How can a helical binder cover greasy side chains while satisfying the charges and backbone groups between them? That is the problem posed by this site on a PemK-like protein from Eubacteriales, whose strands and loops mix aromatic and aliphatic residues with acidic and basic ones.

Target sequence: MKQIIRGDVIYVDLGQHPKTSIQSGVRPCVVVSNNKNNKYSNTLSVCPCTSRVPKKKIITHILVTPKDVKGYFEEESLLLVEQITVVAKKKIISKVGHIPETSEVMKKVNDAIIKQLGVDM

Starting minibinder, 81 residues: GLEKLFEEGVDKAMSEVEFSPSDEDDKAEQIKKYFAVFQKAGIKAAAKALGKSESDEEIQKGYARYVQRNRNKIYKKLISK

Folding the sequences together gives this model.
């Protein structure tokens, strides 16, 4: 697997989380861990995507369209920043694209991480 | 359209799967391996049916769309083998 960097869109096996709203199965995720971690750790921090429209929209839900992703990402998805999680690199199935760090999507992701984690800024 | 062709290729490859992971690390490796196998099979089936190259842009984009829509069905079939 080529070097994974922040903003990469990867398919990850998230396992199964029955009877919860936690995202399960194989799905697109956006890498949000810093690139020093991404180079030297066997884990990543990621946010999962869903194609399902949640009944309640919240400020940590970021729309990602095919135009936002360099690569093969062909359906609109909702990036659930509030479901930020740690995954082992061995759970990565494939890399399908990249969202540039300077993009409006990644700016919204950064703001949503700060809000989700209660960072006072 | 393309979705049926991809599904036919993936289903044929799925019928040949021997999913017998020995531990969690092997399970992760087999899932990664078979998703790559399914991608190749789906793209090959569509390319053959349409008389096009496997590198055809619309076939590549089509498979990306297909897997975005069907990844959980494929995953559930694989892990239940």

Every structure and binding effect here is computed, and none is measured.

Binder helix 2 lies against target V26, K90, K91 and I93. Helix 3 runs along the target's Y72 to E75 loop and reaches its Y11, D13 and V26. Each variant mutates the best design so far, initially the starting binder.

Problem: How is V67T+R71K+Y75E predicted to fare against the target, compared with the start?

Solution: Far worse, with no reliable bound arrangement. Binder V67 and R71 originally touch target Y11, while Y75 hydrogen-bonds to target D13. Glutamate may repel that aspartate, though the other mutations could share the blame.

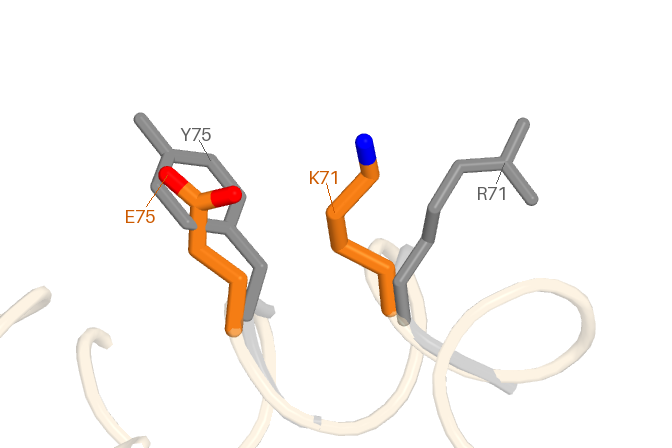
R71K+Y75E is shown with the old binder overlaid on the new pose, old side chains gray, new ones orange and target residues, wherever drawn, blue. Each close-up shows one of several predicted models, with close polar atoms joined by dashes; the discussion ignores those that don't recur across predictions.

Problem: I need predicted binding at least as good as the start's. Does F35Y+A64L clear that bar?

Solution: No, it falls far short, and its placement is uncertain. Binder F35 rests on target V26 and I93, and A64 on target Y72. A hydroxyl may suit the first, nonpolar patch poorly, and leucine may crowd the second.

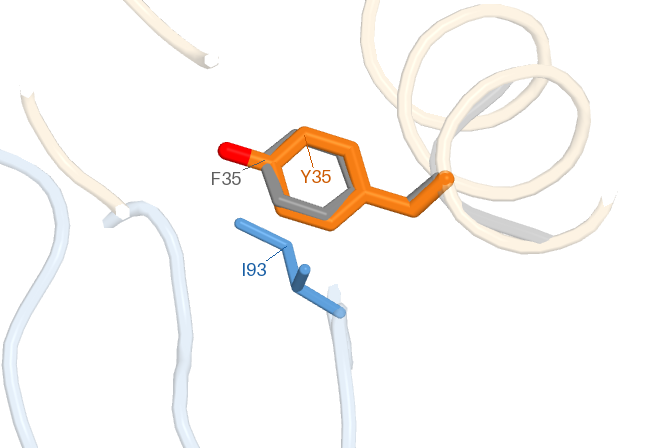
F35Y is overlaid beside target I93.

Problem: How would modelled binding shift if the binder took on F35E+K61M+A64S?

Solution: It would likely weaken sharply. No dependable pose emerges, but glutamate would put a charge against target V26 and I93. Methionine also removes a positive charge near target E74, and serine adds polarity beside target Y72.

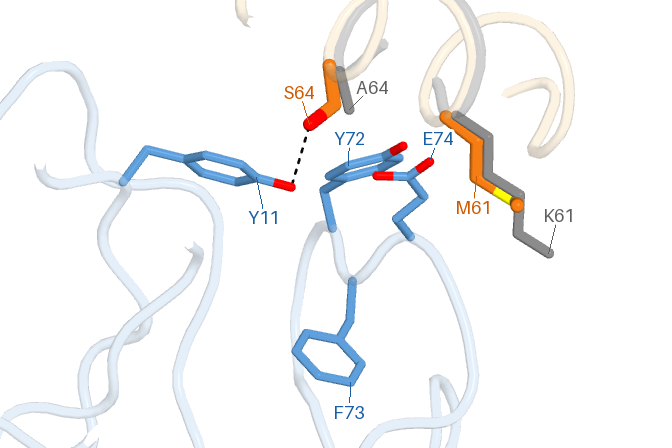
K61M+A64S is overlaid near target Y11, Y72, F73 and E74.

Problem: What is the net computed effect of A64H+Y75Q?

Solution: A large loss in binding, leaving the new contacts unclear. Histidine may be too bulky where alanine meets target Y72. Glutamine can hydrogen-bond, but lacks the ring that binder Y75 lays across target D13, G25 and V26.

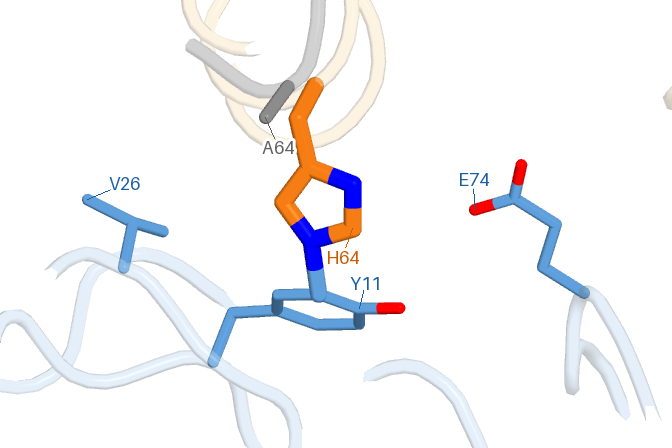
A64H is overlaid near target Y11, V26 and E74.

Problem: Up, down or flat: how does A64R+Q68R+R69H affect predicted binding?

Solution: Down, steeply, with no trustworthy pose. Binder Q68 hydrogen-bonds to the backbone of target E74 and E75, and R69 forms a salt bridge with that same E75. Placing new arginines near an acidic loop apparently cannot replace this specific fit.

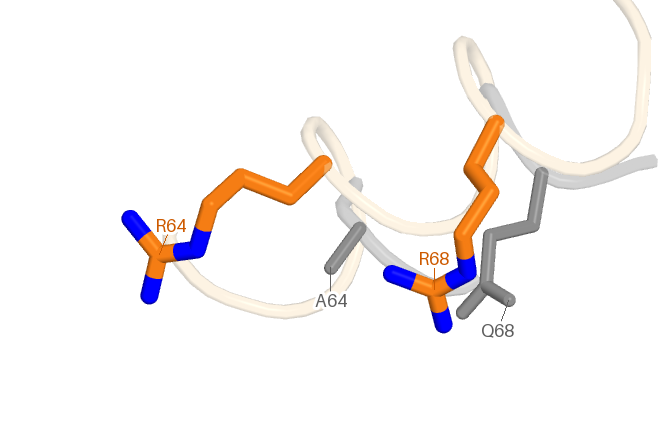
Q68R+A64R is shown with the old binder overlaid.

Problem: How does Q68N+R71H fare in the prediction?

Solution: Far worse, although it still docks. Binder H71 keeps arginine's packing and its hydrogen bond to the backbone of target V26. N68, one carbon shorter than glutamine, bonds through its own backbone to target Y11 but loses the bonds to target E74 and E75. Binder E57 also leaves target Y72. Insufficient reach at position 68 is one plausible cause.

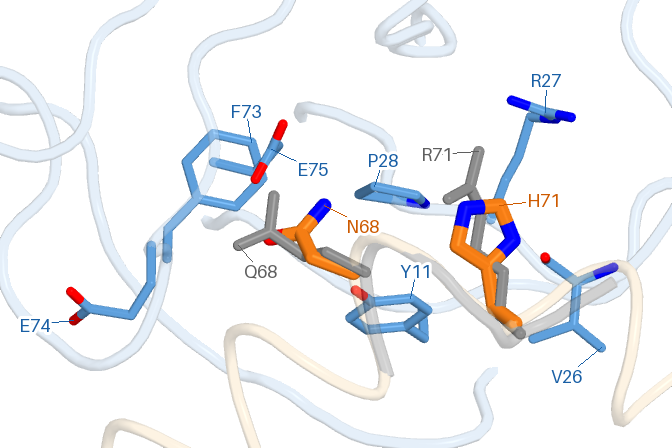
R71H+Q68N appears with target Y11, V26, R27, E74 and E75.

Problem: Is F35N+Q68S expected to at least match the start?

Solution: No, it misses by a wide margin and cannot be placed reliably. Asparagine offers target V26 and I93 little nonpolar surface, and serine is probably too short to reach the loop backbone as binder Q68 does.

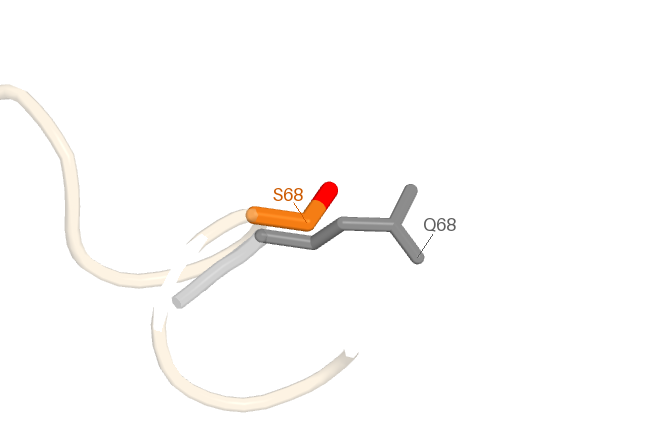
Q68S is shown with the old binder overlaid.

Problem: Which way would predicted binding move with D25E+Q68F+R71A?

Solution: It would probably strengthen, and this becomes the best design so far. Binder E25 keeps the salt bridge to target K90. F68 trades glutamine's bonds to the loop for wider packing, adding target P28, S51 and S77, and its backbone bonds to target Y11. A71 still touches target Y11 and V26 but removes a positive charge near target R27, while binder N72 takes over bonding to the backbone of target V26. Relieved repulsion may help offset the salt bridges that binder R65 loses, though no mutation is tested alone.

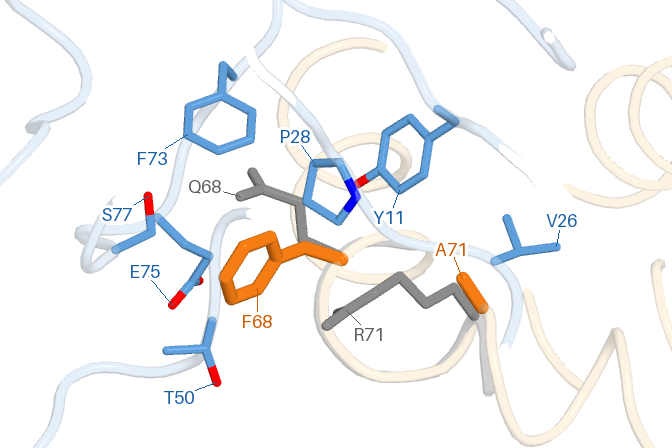
Q68F+R71A appears with target Y11, V26, P28, F73, E75 and S77.

Problem: What is the net modelled effect of adding K61H+N72M to this new design?

Solution: A heavy loss, with no convincing pose. Binder N72 hydrogen-bonds to the backbone of target S24 and V26, which a methionine side chain cannot mimic. Histidine also lacks the reach and steady charge of binder K61 beside target Y72 and E74.

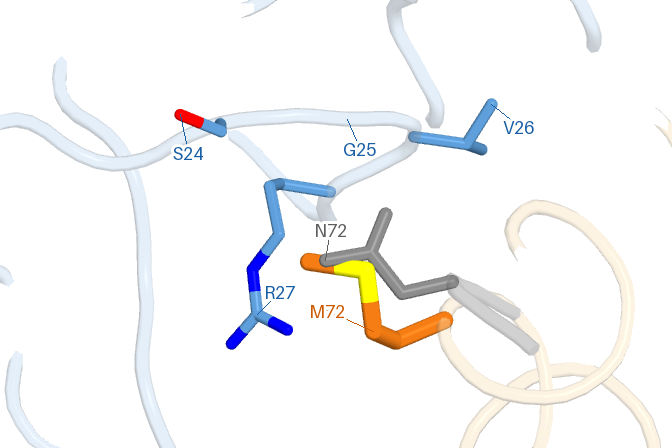
N72M appears with target S24, G25, V26 and R27.

Problem: Does F35Y+Q60M+N72Y send computed binding up, down or nowhere?

Solution: Far down. Binder Y35 and M60 keep their predecessors' partners, but the new tyrosine at 72 merely leans on target S24, without asparagine's hydrogen bonds. Binder V67 stops touching target Y11, and F68 loses its bond there, suggesting that the bulky ring disturbs how the helix sits.

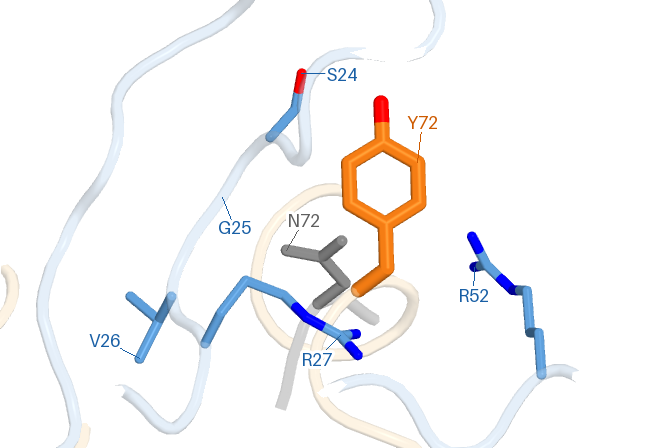
N72Y appears with target S24, G25, V26, R27 and R52.

Problem: How is K32E+R65Y+N72R expected to compare with the best design so far?

Solution: It fares much worse, and its docking is uncertain. Binder K32 lies on target I93, and R65 on target E74 and E75. Tyrosine removes a positive charge near those acids, while arginine at 72 may forfeit asparagine's bonds and repel target R27.

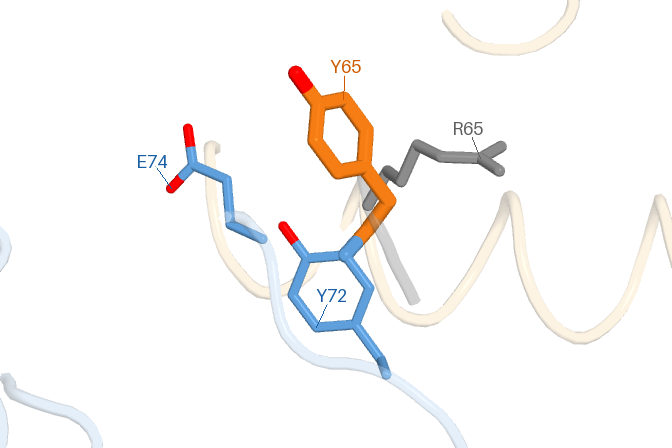
R65Y is overlaid beside target Y72 and E74.

Problem: I need to at least equal the best design so far. Is V67L+F68Q predicted to do that?

Solution: Yes, it surpasses it, and both mutations carry forward. Binder L67 meets target Y11 with a larger nonpolar side chain. Q68 gives up the ring's extra packing but restores the hydrogen bonds to the backbone of target E74 and E75. Binder R69 settles against target E75, while E25 parts from target K90. Either mutation, or both, could account for the gain.

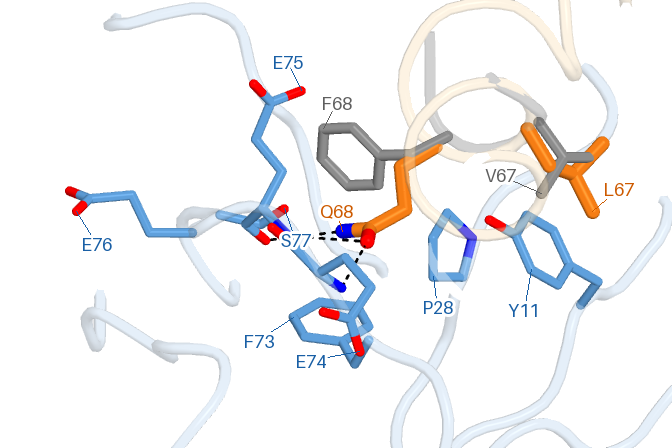
F68Q+V67L appears with target Y11, P28, F73, E74 and E75.

Problem: How would modelled binding respond to Q68L+R69K+N72P?

Solution: It would likely weaken greatly. Binder L68 touches target P28, F73 and E75, but its side chain cannot hydrogen-bond. K69 loses arginine's salt bridge to target E75, although binder R65 gains one. Position 72 only grazes the target before and after, so any harm from proline may come from distorting the helix.

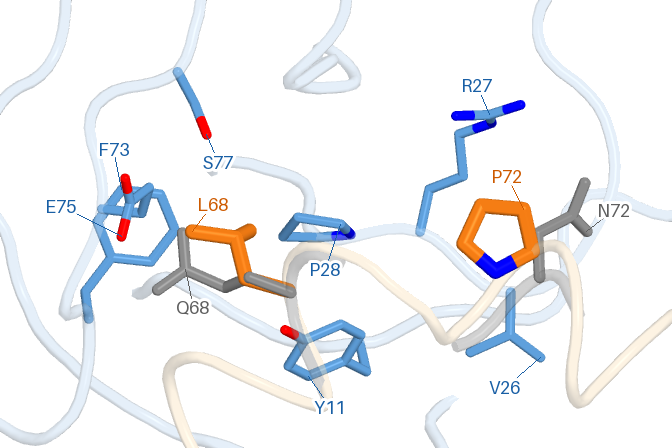
Q68L+N72P appears with target Y11, V26, R27, P28, F73 and E75.

Problem: What net change is computed for R65K+L67V+Q68F?

Solution: A large loss. This reverses the V67L+F68Q pair, again giving up glutamine's bonds to the loop. Binder K65 touches target E74 but no longer E75, and binder E57 lets go of target Y72. The reversal plausibly explains some of the drop, and lysine may add to it.

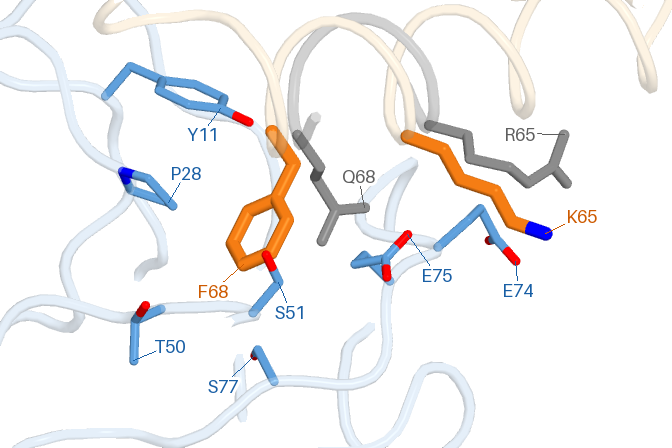
Q68F+R65K appears with target Y11, P28, S51, E74, E75 and S77.

Problem: Up, down or flat: where does F35E+K61N+R65K take predicted binding?

Solution: Sharply down, with no dependable pose. Glutamate again replaces the ring covering target V26 and I93, a likely mismatch. Shortening binder K61 and R65 may also loosen the hold on the target's Y72 to E75 loop.

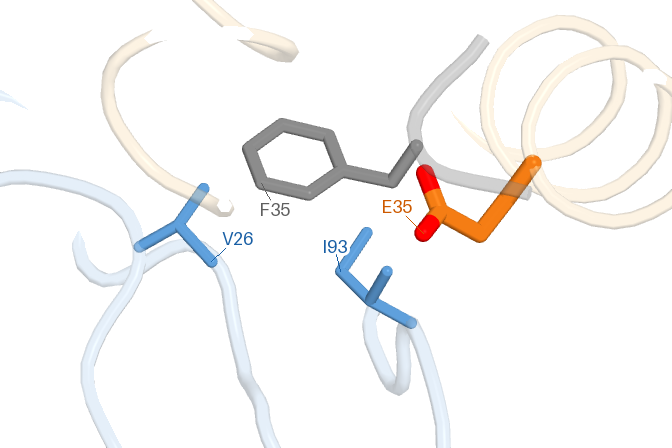
F35E appears with target V26 and I93.

Problem: How does A64P+Q68H+A71R fare in the prediction, relative to the best design so far?

Solution: Far worse, and its contacts cannot be assigned reliably. Proline may kink helix 3 where it meets target Y72, histidine may miss glutamine's hydrogen bonds, and arginine would return a positive charge to the vicinity of target R27.

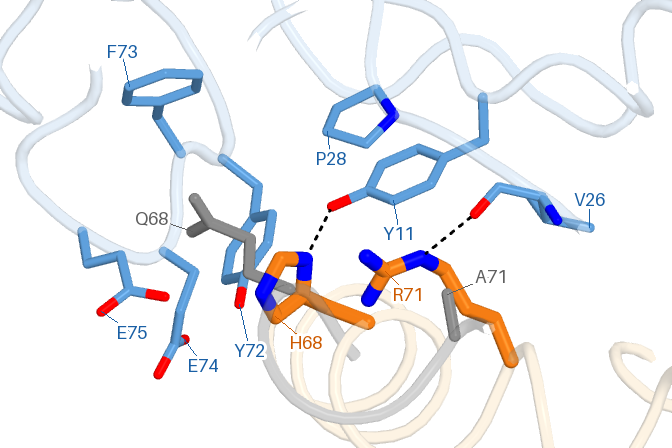
Q68H+A71R appears with target Y11, V26, P28, Y72, F73, E74 and E75.

The best design overall is the V67L+F68Q variant, which differs from the start by D25E+V67L+R71A. It is predicted to bind far better than the start, with a confidently modelled interface.

Final sequence: GLEKLFEEGVDKAMSEVEFSPSDEEDKAEQIKKYFAVFQKAGIKAAAKALGKSESDEEIQKGYARYLQRNANKIYKKLISK

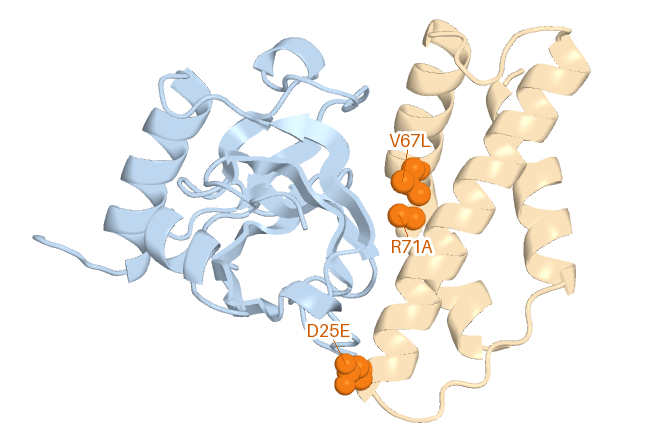
The final complex has the target in pale blue and the binder in pale orange, with side chains that differ from the start as orange spheres.

The predictions favor a binder that combines nonpolar packing with hydrogen bonds to the target's backbone. On helix 2, that means F35 over target V26 and I93, with K32 alongside. On helix 3, it means a small alanine at 64 against target Y72, flanked by binder E57, Q60 and K61, and leucine at 67 and alanine at 71 against target Y11.

Among polar contacts, they favor glutamine at 68 for the backbone of target E74 and E75, although phenylalanine also appears in an improved variant. Arginines at 65 and 69 suit that acidic loop, tyrosine at 75 suits target D13, and asparagine is retained at 72 even though its final contact is light.

Variants with polar replacements at 35, bulk at 64 or 72, shortened side chains at 68 or proline in helix 3 all rank poorly, so these are the features to avoid. Because every variant combines mutations, each preference at a single position remains an inference.